How can a small protein grip a surface that mixes charged side chains, hydrophobic patches and the exposed backbone of a strand? Polar groups that give up water need new partners, while nonpolar groups need a close fit. This site poses both problems. It lies on an Aurantimonadaceae protein containing an Activator of Hsp90 ATPase homologue 1/2-like C-terminal domain.

Target sequence: MIAMSALPSNEKEIVIRDDGQLKIRKEIAASRKIVWRCLTEPNCLKAWWRDNIEFEPKEGGRFVEPWVDPTGRNRTTRAQVTSFHPPHGFVMVWADEEWTFDTVVSVSLGETESGTEVTIEHQGWEKAPEVDRSTLLLDHSAGWTAHLGNLATHAESHGDGPDGSGGRH

Starting binder, 87 residues: GIRIRVTDEFERMLRELFAARQAGDYDRVAAILEKYRDSFPGDPGQAFVYNLIRDQFEAARADGSPEAYARFEDRFYRLYDALVMSR

A model of the two together, with the target as the first chain:
Amino acid sequence: MIAMSALPSNEKEIVIRDDGQLKIRKEIAASRKIVWRCLTEPNCLKAWWRDNIEFEPKEGGRFVEPWVDPTGRNRTTRAQVTSFHPPHGFVMVWADEEWTFDTVVSVSLGETESGTEVTIEHQGWEKAPEVDRSTLLLDHSAGWTAHLGNLATHAESHGDGPDGSGGRH
Amino acid sequence: GIRIRVTDEFERMLRELFAARQAGDYDRVAAILEKYRDSFPGDPGQAFVYNLIRDQFEAARADGSPEAYARFEDRFYRLYDALVMSR
């Protein structure tokens, strides 16, 4: 039997708020400029999120994420940018194609002493069928937490911007 | 808020459910849910997820329609992907 100190230092944990909103924060040890590029430049986004994502990083731009669920069925998540303020954040209207409703995703970046805090707020779940709300909240809370973890890993490993700006070496 | 820790036993349950679902074996899904019914009393987040899966499965089984099972499958596979397979 393996004993003592068995808990991993990076054990996955998902937090769901009581108010029916998703608000997930991640501190990233990279400058806001680097984190912003990772969120908005297609080659960066494809490297850590999904290689077939389409994103037009501008007001009125589209976000399209084709994916295959574990049963092999093709799915598509679509969003449209309604607010875009580099390097501070953006807002999207967001829905899976089969949903009869839409939601709002807000992405915001704040500078911190050690890097950047990214905040994801995902609202509008009251528009979903009541029977589905808990599942959707859990699924998207887990999903956004995973995405922010991948963003952090990517941004912290690729601190050099394409133009060589920032605190490289 | 609700904190969900993905411990070894909790992940084991999810992987057992995933395998049973891949085989199309809903009697096996029911058996696994019964096996784990009392496994997480001290972890409210894990208990919440267990109860959510069980309640959605039981609703789908009571309905019996392909659409009801498809909704259960969609929700379970999203949870599994996020909790077990993500990244």
């Amino acid at each position: 039997m393996i004993a003592m100190s068995a808990l991993p230092s990076n054990e996955k944990e998902i937090v769901i708020r009581d108010d029916g909103q998703l608000k997930i924060r991640k501190e990233i040890a990279a400058s806001r400029k680097i984190v912003w590029r990772c969120l908005t430049e297609p080659n960066c986004l494809k490297a850590w999120w999904r290689d077939n994502i389409e994103f037009e990083p501008k007001e009125g731009g589209r976000f399209v994420e084709p994916w295959v669920d574990p049963t092999g069925r093709n799915r598509t998540t679509r969003a449209q940018v309604t607010s875009f303020h580099p390097p501070h954040g953006f807002v999207m209207v967001w829905a899976d194609e089969e949903w009869t409703f839409d939601t709002v995703v807000s992405v915001s970046l704040g500078e911190t002493e050690s890097g950047t805090e990214v905040t994801i707020e995902h609202q509008g779940w009251e528009k979903a069928p009541e029977v589905d709300r808990s599942t959707l909240l859990l699924d998207h809370s887990a999903g956004w937490t995973a995405h922010l973890g991948n963003l952090a890993t990517h941004a912290e490993s690729h601190g050099d911007g394409p133009d060589g700006s920032g605190g490289r070496h | 808020g609700i904190r969900i820790r993905v411990t070894d036993e909790f992940e084991r349950m999810l992987r057992e459910l995933f395998a049973a679902r891949q085989a199309g074996d809903y009697d096996r899904v029911a058996a696994i849910l019964e096996k784990y019914r009392d496994s997480f009393p001290g972890d409210p987040g894990q208990a919440f997820v267990y109860n959510l899966i069980r309640d959605q499965f039981e609703a789908a089984r009571a309905d019996g329609s392909p659409e009801a099972y498809a909704r259960f499958e969609d929700r379970f596979y999203r949870l599994y992907d996020a909790l077990v397979m993500s990244r």

All structures and binding outcomes here are computed, not measured in a laboratory. Each candidate is made from and compared with the current lead, initially the starting binder. Residues belong to the binder unless identified as the target's.

## Candidate 1

Do G1E and Q56H damage the interface?

Prediction: No, they likely benefit binding. Where the terminal glycine only grazes the target, E1 rests against target V15 and makes a backbone hydrogen bond to target D18. In helix 3, H56 loses glutamine's hydrogen bond to the target's V131 backbone. Elsewhere, I2 and F48 gain contact with target I16, and Y80 with target P70. These gains may outweigh the lost bond, and both edits are carried forward.

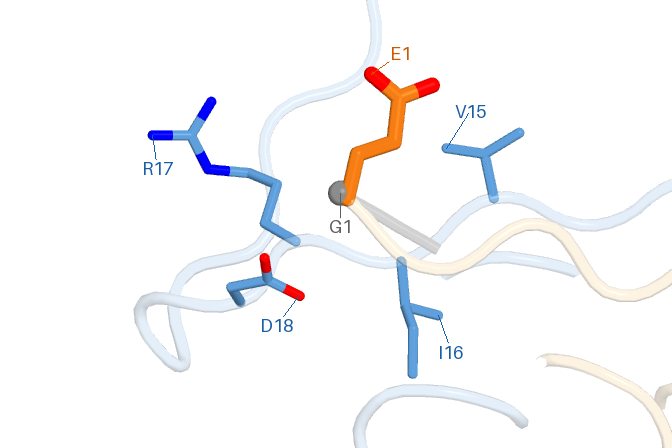
G1E beside target V15, I16, R17 and D18, with the old side chain gray, the new one orange and target residues blue. In every panel, a dashed line is a polar contact in that particular model; the description keeps to bonds found in a majority of the models.

## Candidate 2

Does a variant with I2V and R87M bind better or worse than the current lead?

Prediction: Worse; modelled binding drops, so neither edit stays. In the binder's strand, V2 keeps the backbone hydrogen bond to target I16 but loses isoleucine's packing there, and F48 shifts from target I16 to S134. Position 87 has no lasting contact either way, so thinner hydrophobic cover is a plausible cause.

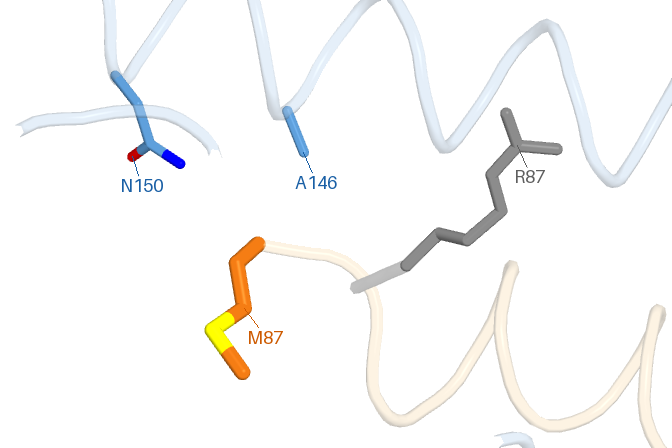
R87M near target A146 and N150, with the old binder overlaid on the new pose.

## Candidate 3

True or false: R5K with R75P would favor binding.

Prediction: False; the pair is expected to disfavor it strongly and is dropped. In the loop after the strand, K5 loses arginine's salt bridge to target E11. In helix 4, P75 touches target T135 but gives up the salt bridge to target D132. Proline also lacks a backbone NH and may distort the helix.

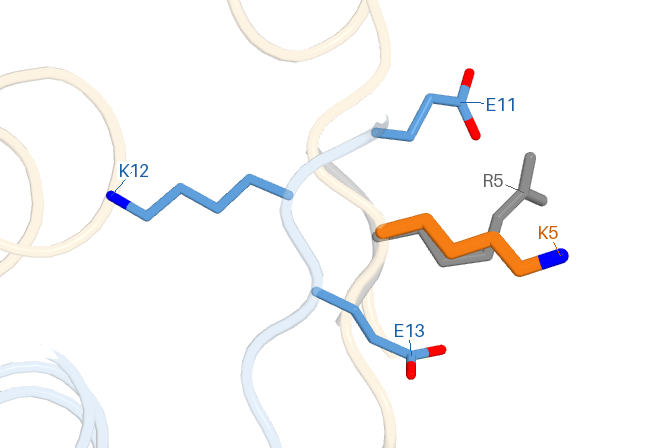
R5K beside target E11, K12 and E13.

## Candidate 4

Is R5K with D74E expected to enhance or reduce affinity?

Prediction: Neither is expected, and the current lead stays. K5 still lies against target E13, without the bridge to target E11. In helix 4, E74 pairs with target R75 but loses target R73 and approaches the target's acidic D69 and E98. Tolerance of R5K here points toward proline as the previous candidate's main problem.

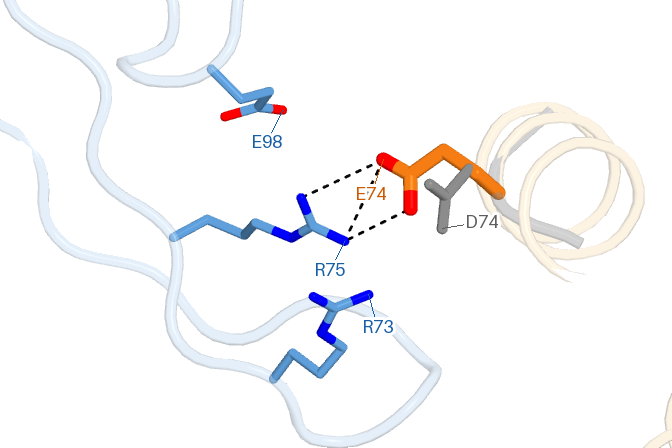
D74E beside target R73, R75 and E98.

## Candidate 5

Do R3W, L52I and R87E leave binding intact?

Prediction: No, they likely impair it severely, and none is kept. W3 preserves the strand's packing against target E13 and V15 but cannot replace arginine's salt bridge to that glutamate. I52 still meets target S134, and E87 only brushes target A146. The missing charge pair may contribute, as may I2 and F48 losing target I16.

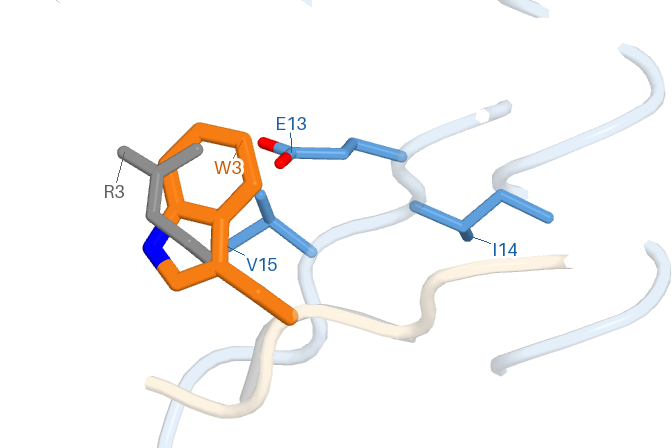
R3W beside target E13, I14 and V15.

## Candidate 6

How would binding shift with I2V, R5H and F18A?

Prediction: It would likely weaken greatly, so the current lead stands. V2 again loses side-chain contact with target I16, while H5 trades the bridge to target E11 for a hydrogen bond to target E13. Removing the F18 ring from helix 1 ends its contact with target P70, which Y80 also leaves. Lost nonpolar packing may explain the drop.

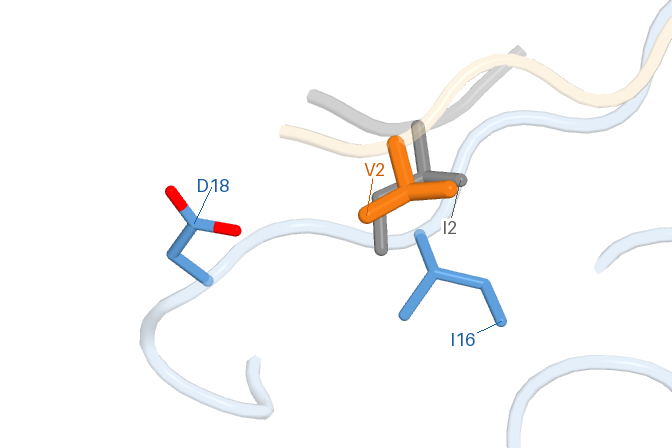
I2V beside target I16 and D18.

## Candidate 7

Do R78K, L83W and R87I harm the interface?

Prediction: Yes, binding likely suffers badly, and the edits are discarded. No reliable bound arrangement emerges, so only the old contacts offer clues. In helix 4, R78 bridges to target D96, E98 and D139, and L83 fits against target I14 and L138; R87 has no stable partner. Lysine may not span those acids as arginine's broad tip does, and tryptophan may be too bulky.

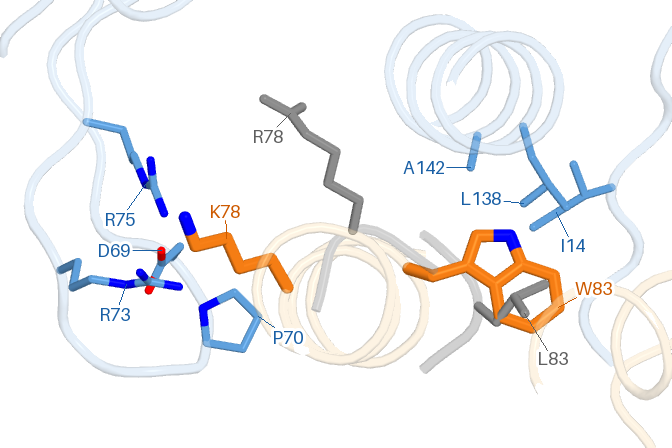
R78K and L83W overlaid on the earlier pose, with target I14, D69, P70, R73, R75, L138 and A142.

## Candidate 8

Would a variant with T7K and V84D bind better or worse?

Prediction: Far worse; computed binding falls and neither edit is retained. In the current lead, loop residue T7 contacts target E11, and V84 in helix 4 skims target K12. The new charges look complementary to those neighbors, yet the variant cannot be placed with confidence. The contacts do not explain this result.

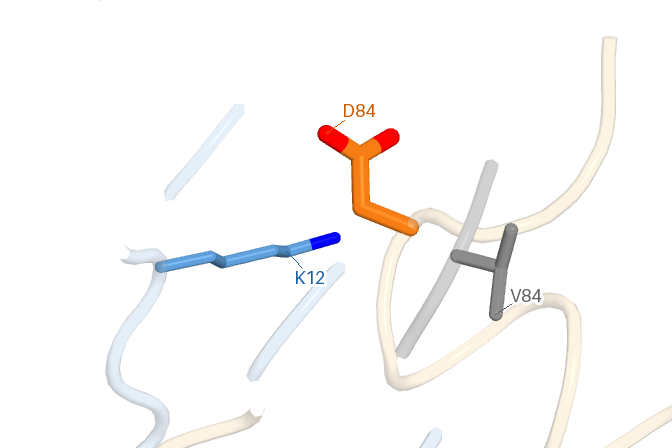
V84D overlaid on the earlier pose, beside target K12.

## Candidate 9

True or false: E1L, A82I and R87K together would favor binding.

Prediction: False; they would probably disfavor it sharply and are set aside. The variant's position on the target is uncertain. Beforehand, E1 engages target V15 and D18, R87 has no steady contact, and A82 in helix 4 nestles against target L138 and D139. Branched isoleucine may not fit where alanine does.

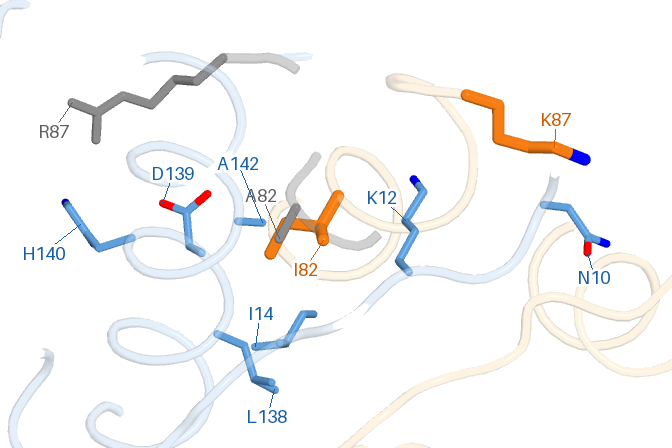
A82I and R87K with target N10, K12, I14, L138, D139, H140 and A142.

## Candidate 10

Should I2W with D74E be affinity-enhancing or affinity-reducing?

Prediction: It is expected to be reducing, so the current lead remains. W2 retains both backbone bonding and packing with target I16, but F48 moves from that residue to target S134. E74 keeps the bridges to target R73 and R75 while nearing the like charge of target E98. Since D74E is tolerated in candidate 4, tryptophan's bulk is the likelier cause.

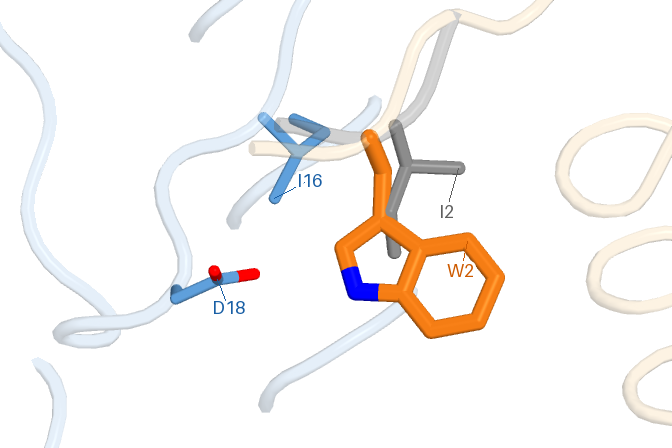
I2W beside target I16 and D18.

## Candidate 11

Is binding preserved with R5N, L52F and L83F?

Prediction: No, it is likely much impaired, and the edits are rejected. No dependable complex is modelled. Neutral asparagine cannot reproduce R5's salt bridge to target E11. The rigid rings may also crowd the places where L52 meets target S134 and L83 meets target I14 and L138.

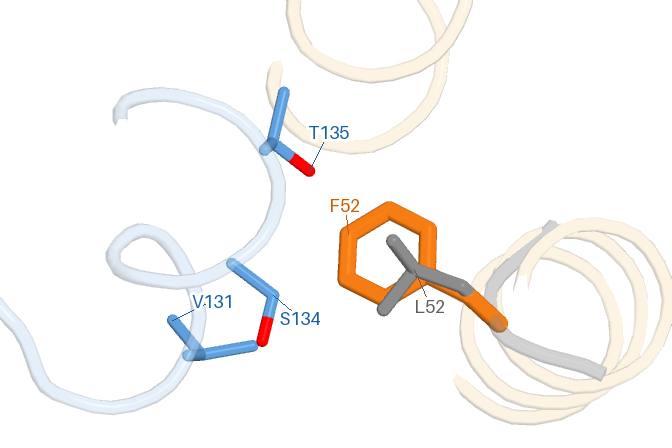
L52F overlaid on the earlier pose, near target V131, S134 and T135.

## Candidate 12

What happens to binding if the binder takes on R3Y, V6S and M85F?

Prediction: It probably weakens a great deal, and none is adopted. Y3, like tryptophan there, contacts target E13 and V15 without a salt bridge. In the loop, S6 keeps the backbone bond to target K12 but loses valine's packing, while F85 in helix 4 hardly reaches that lysine. I2 and F48 also leave target I16, suggesting a looser fit along the strand.

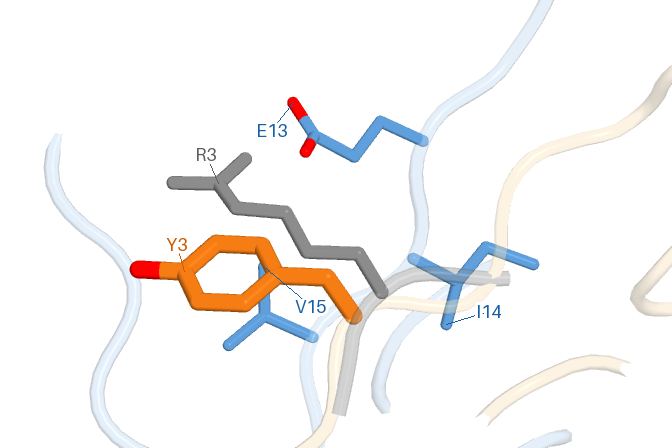
R3Y beside target E13, I14 and V15.

## Candidate 13

Would P41A, D81G and S86G damage the interface?

Prediction: No, binding likely benefits greatly, and this becomes the current lead. In helix 4, D81 touches target P70 but sits near the negative charge of target D139. Glycine gives up that packing and removes the charge. Loop position 41 stays out of steady contact, and G86 only grazes target K12. Relief of repulsion is a reasonable explanation, though D81G is not tested alone.

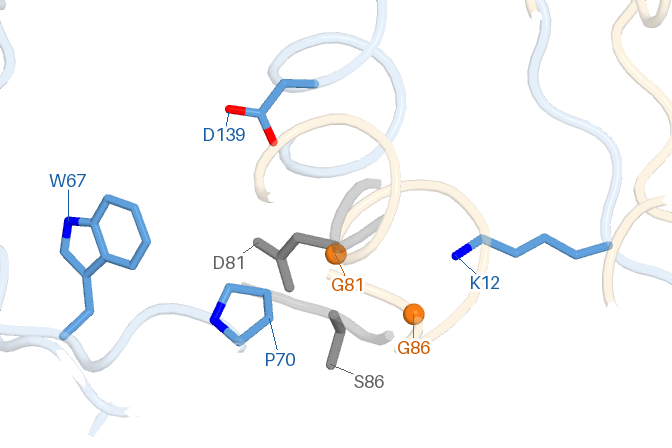
D81G and S86G with target K12, W67, P70 and D139.

## Candidate 14

Does the variant with I4Y and L83V bind better or worse than the current lead?

Prediction: Much worse; expected binding drops and both edits are left behind. I4 bonds to the target's I14 backbone and tucks against target I16 and L138, whereas Y4 merely rests on target I14. V83 gains a backbone bond to target K12 but loses leucine's packing with target I14 and L138. Both strand pairing and the hydrophobic cluster appear disturbed.

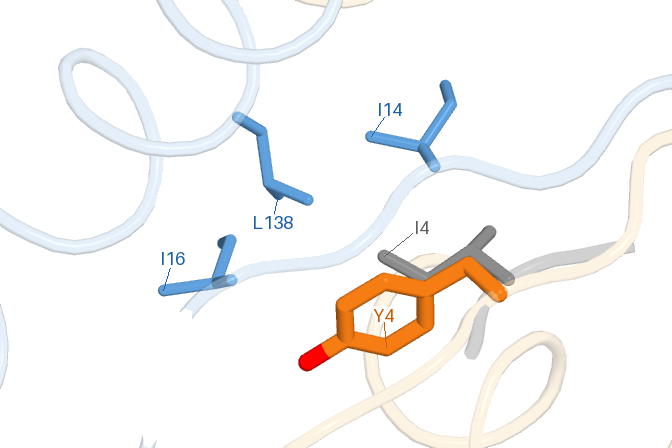
I4Y beside target I14, I16 and L138.

## Candidate 15

True or false: L52K, R78E and L83Y would favor binding.

Prediction: False; they are predicted to disfavor it heavily and go no further. The modelled placement is unreliable, but reversing R78's charge would aim an acid at target D96, E98 and D139. The other edits put a charge where L52 meets target S134 and a large, more polar ring where L83 meets target I14 and L138. Any of these could contribute.

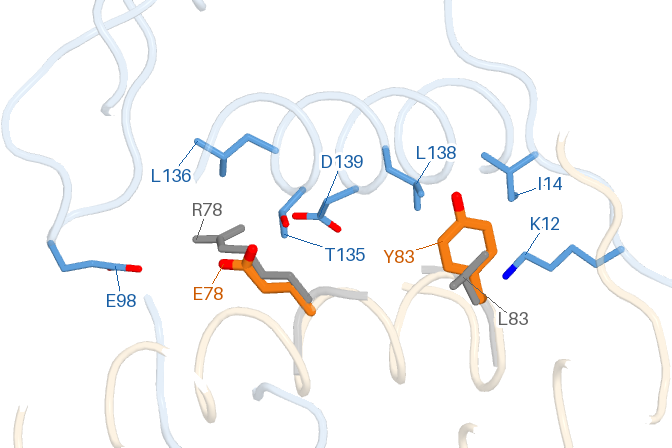
R78E and L83Y overlaid on the earlier pose, with target K12, I14, E98, T135, L136, L138 and D139.

## Candidate 16

Are R5K, R21I and Q46L expected to raise or lower affinity?

Prediction: They are expected to raise it, and all are carried forward. K5 lies against target N10 in place of arginine's contacts with target E11 and E13. Neither I21 in helix 1 nor L46 in helix 3 steadily touches the target. V49 gains packing with target L138 and A82 with target D139, while V6 loses target K12 and I2 loses its packing with target I16. The binder may settle differently, but these exchanges do not clearly explain the gain.

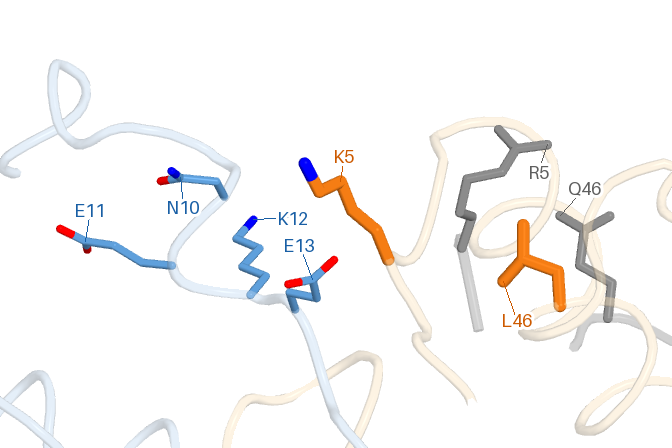
R5K and Q46L with target N10, E11, K12 and E13.

## Candidate 17

Do F48L and L79N leave binding intact?

Prediction: No, they likely impair it severely, so the current lead holds. The variant has no trustworthy bound structure. Before the edits, F48 in helix 3 and L79 in helix 4 converge on target L138, with L79 also touching target T135. A smaller residue and a polar amide would probably cover this patch poorly.

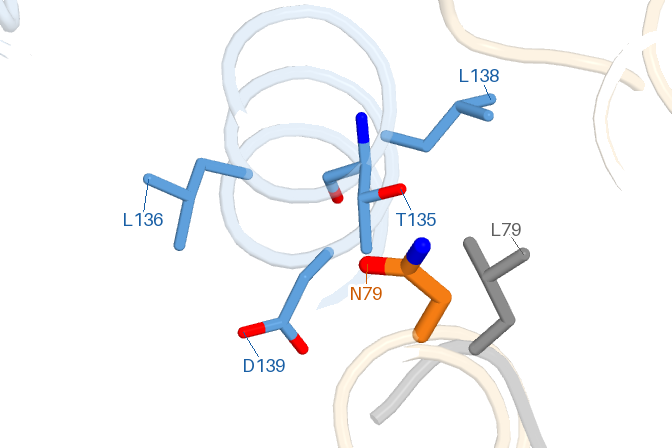
L79N overlaid on the earlier pose, near target T135, L136, L138 and D139.

## Candidate 18

How would binding shift with H56Q and G86S?

Prediction: It would probably not shift, and neither reversion is kept. In the current lead, H56 hydrogen-bonds to the target's V131 backbone. Q56 does so too and adds a bond to target T135, while S86 gains one to target K12. Y77 loses contact with target P70. The added bonds may do little more than replace bonds to water.

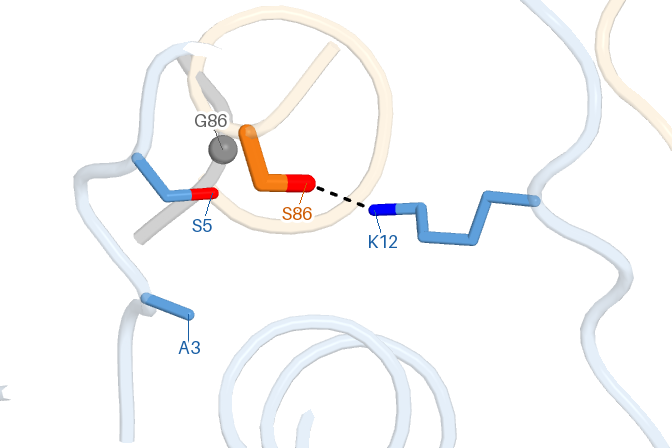
G86S near target A3, S5 and K12.

## What the target wants

The best design overall is candidate 16, predicted to bind far better than the start. It carries G1E, R5K, R21I, P41A, Q46L, Q56H, D81G and S86G.

Final sequence: EIRIKVTDEFERMLRELFAAIQAGDYDRVAAILEKYRDSFAGDPGLAFVYNLIRDHFEAARADGSPEAYARFEDRFYRLYGALVMGR

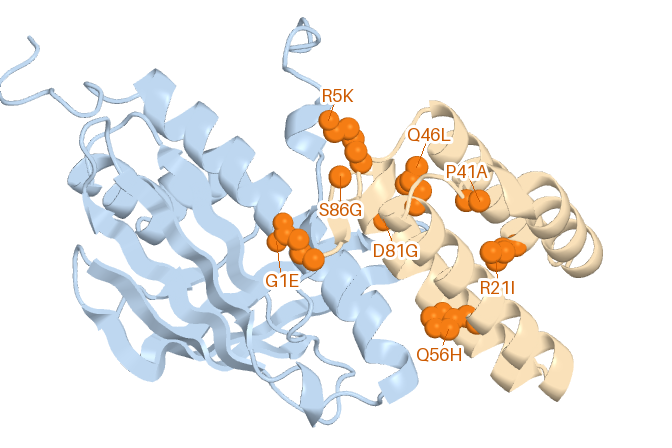
The final complex, with the target pale blue, the binder pale orange and side chains that differ from the start as orange spheres.

Because edits come in groups, preferences at single positions are inferences. The predictions favor a strand whose I2 and I4 pair with the backbone of target I16 and I14, with R3 supplying a positive charge for target E13. They favor hydrophobic F48, V49 and L79 around target L138, leucine at 52 and 83, a small residue at 82, and aromatic F18, Y77 and Y80 around target P70.

Along helix 4, they favor matched charges: R78 for target D96, E98 and D139, the binder's R75 for target D132, an acid at 74 near the target's arginines, and no acid at 81. Position 5 accepts arginine or lysine, and position 56 histidine or glutamine. The predictions argue against aromatic residues in the strand, proline within helix 4, replacing R78, and shrinking or adding polarity to the side chains that cover the target's hydrophobic patches.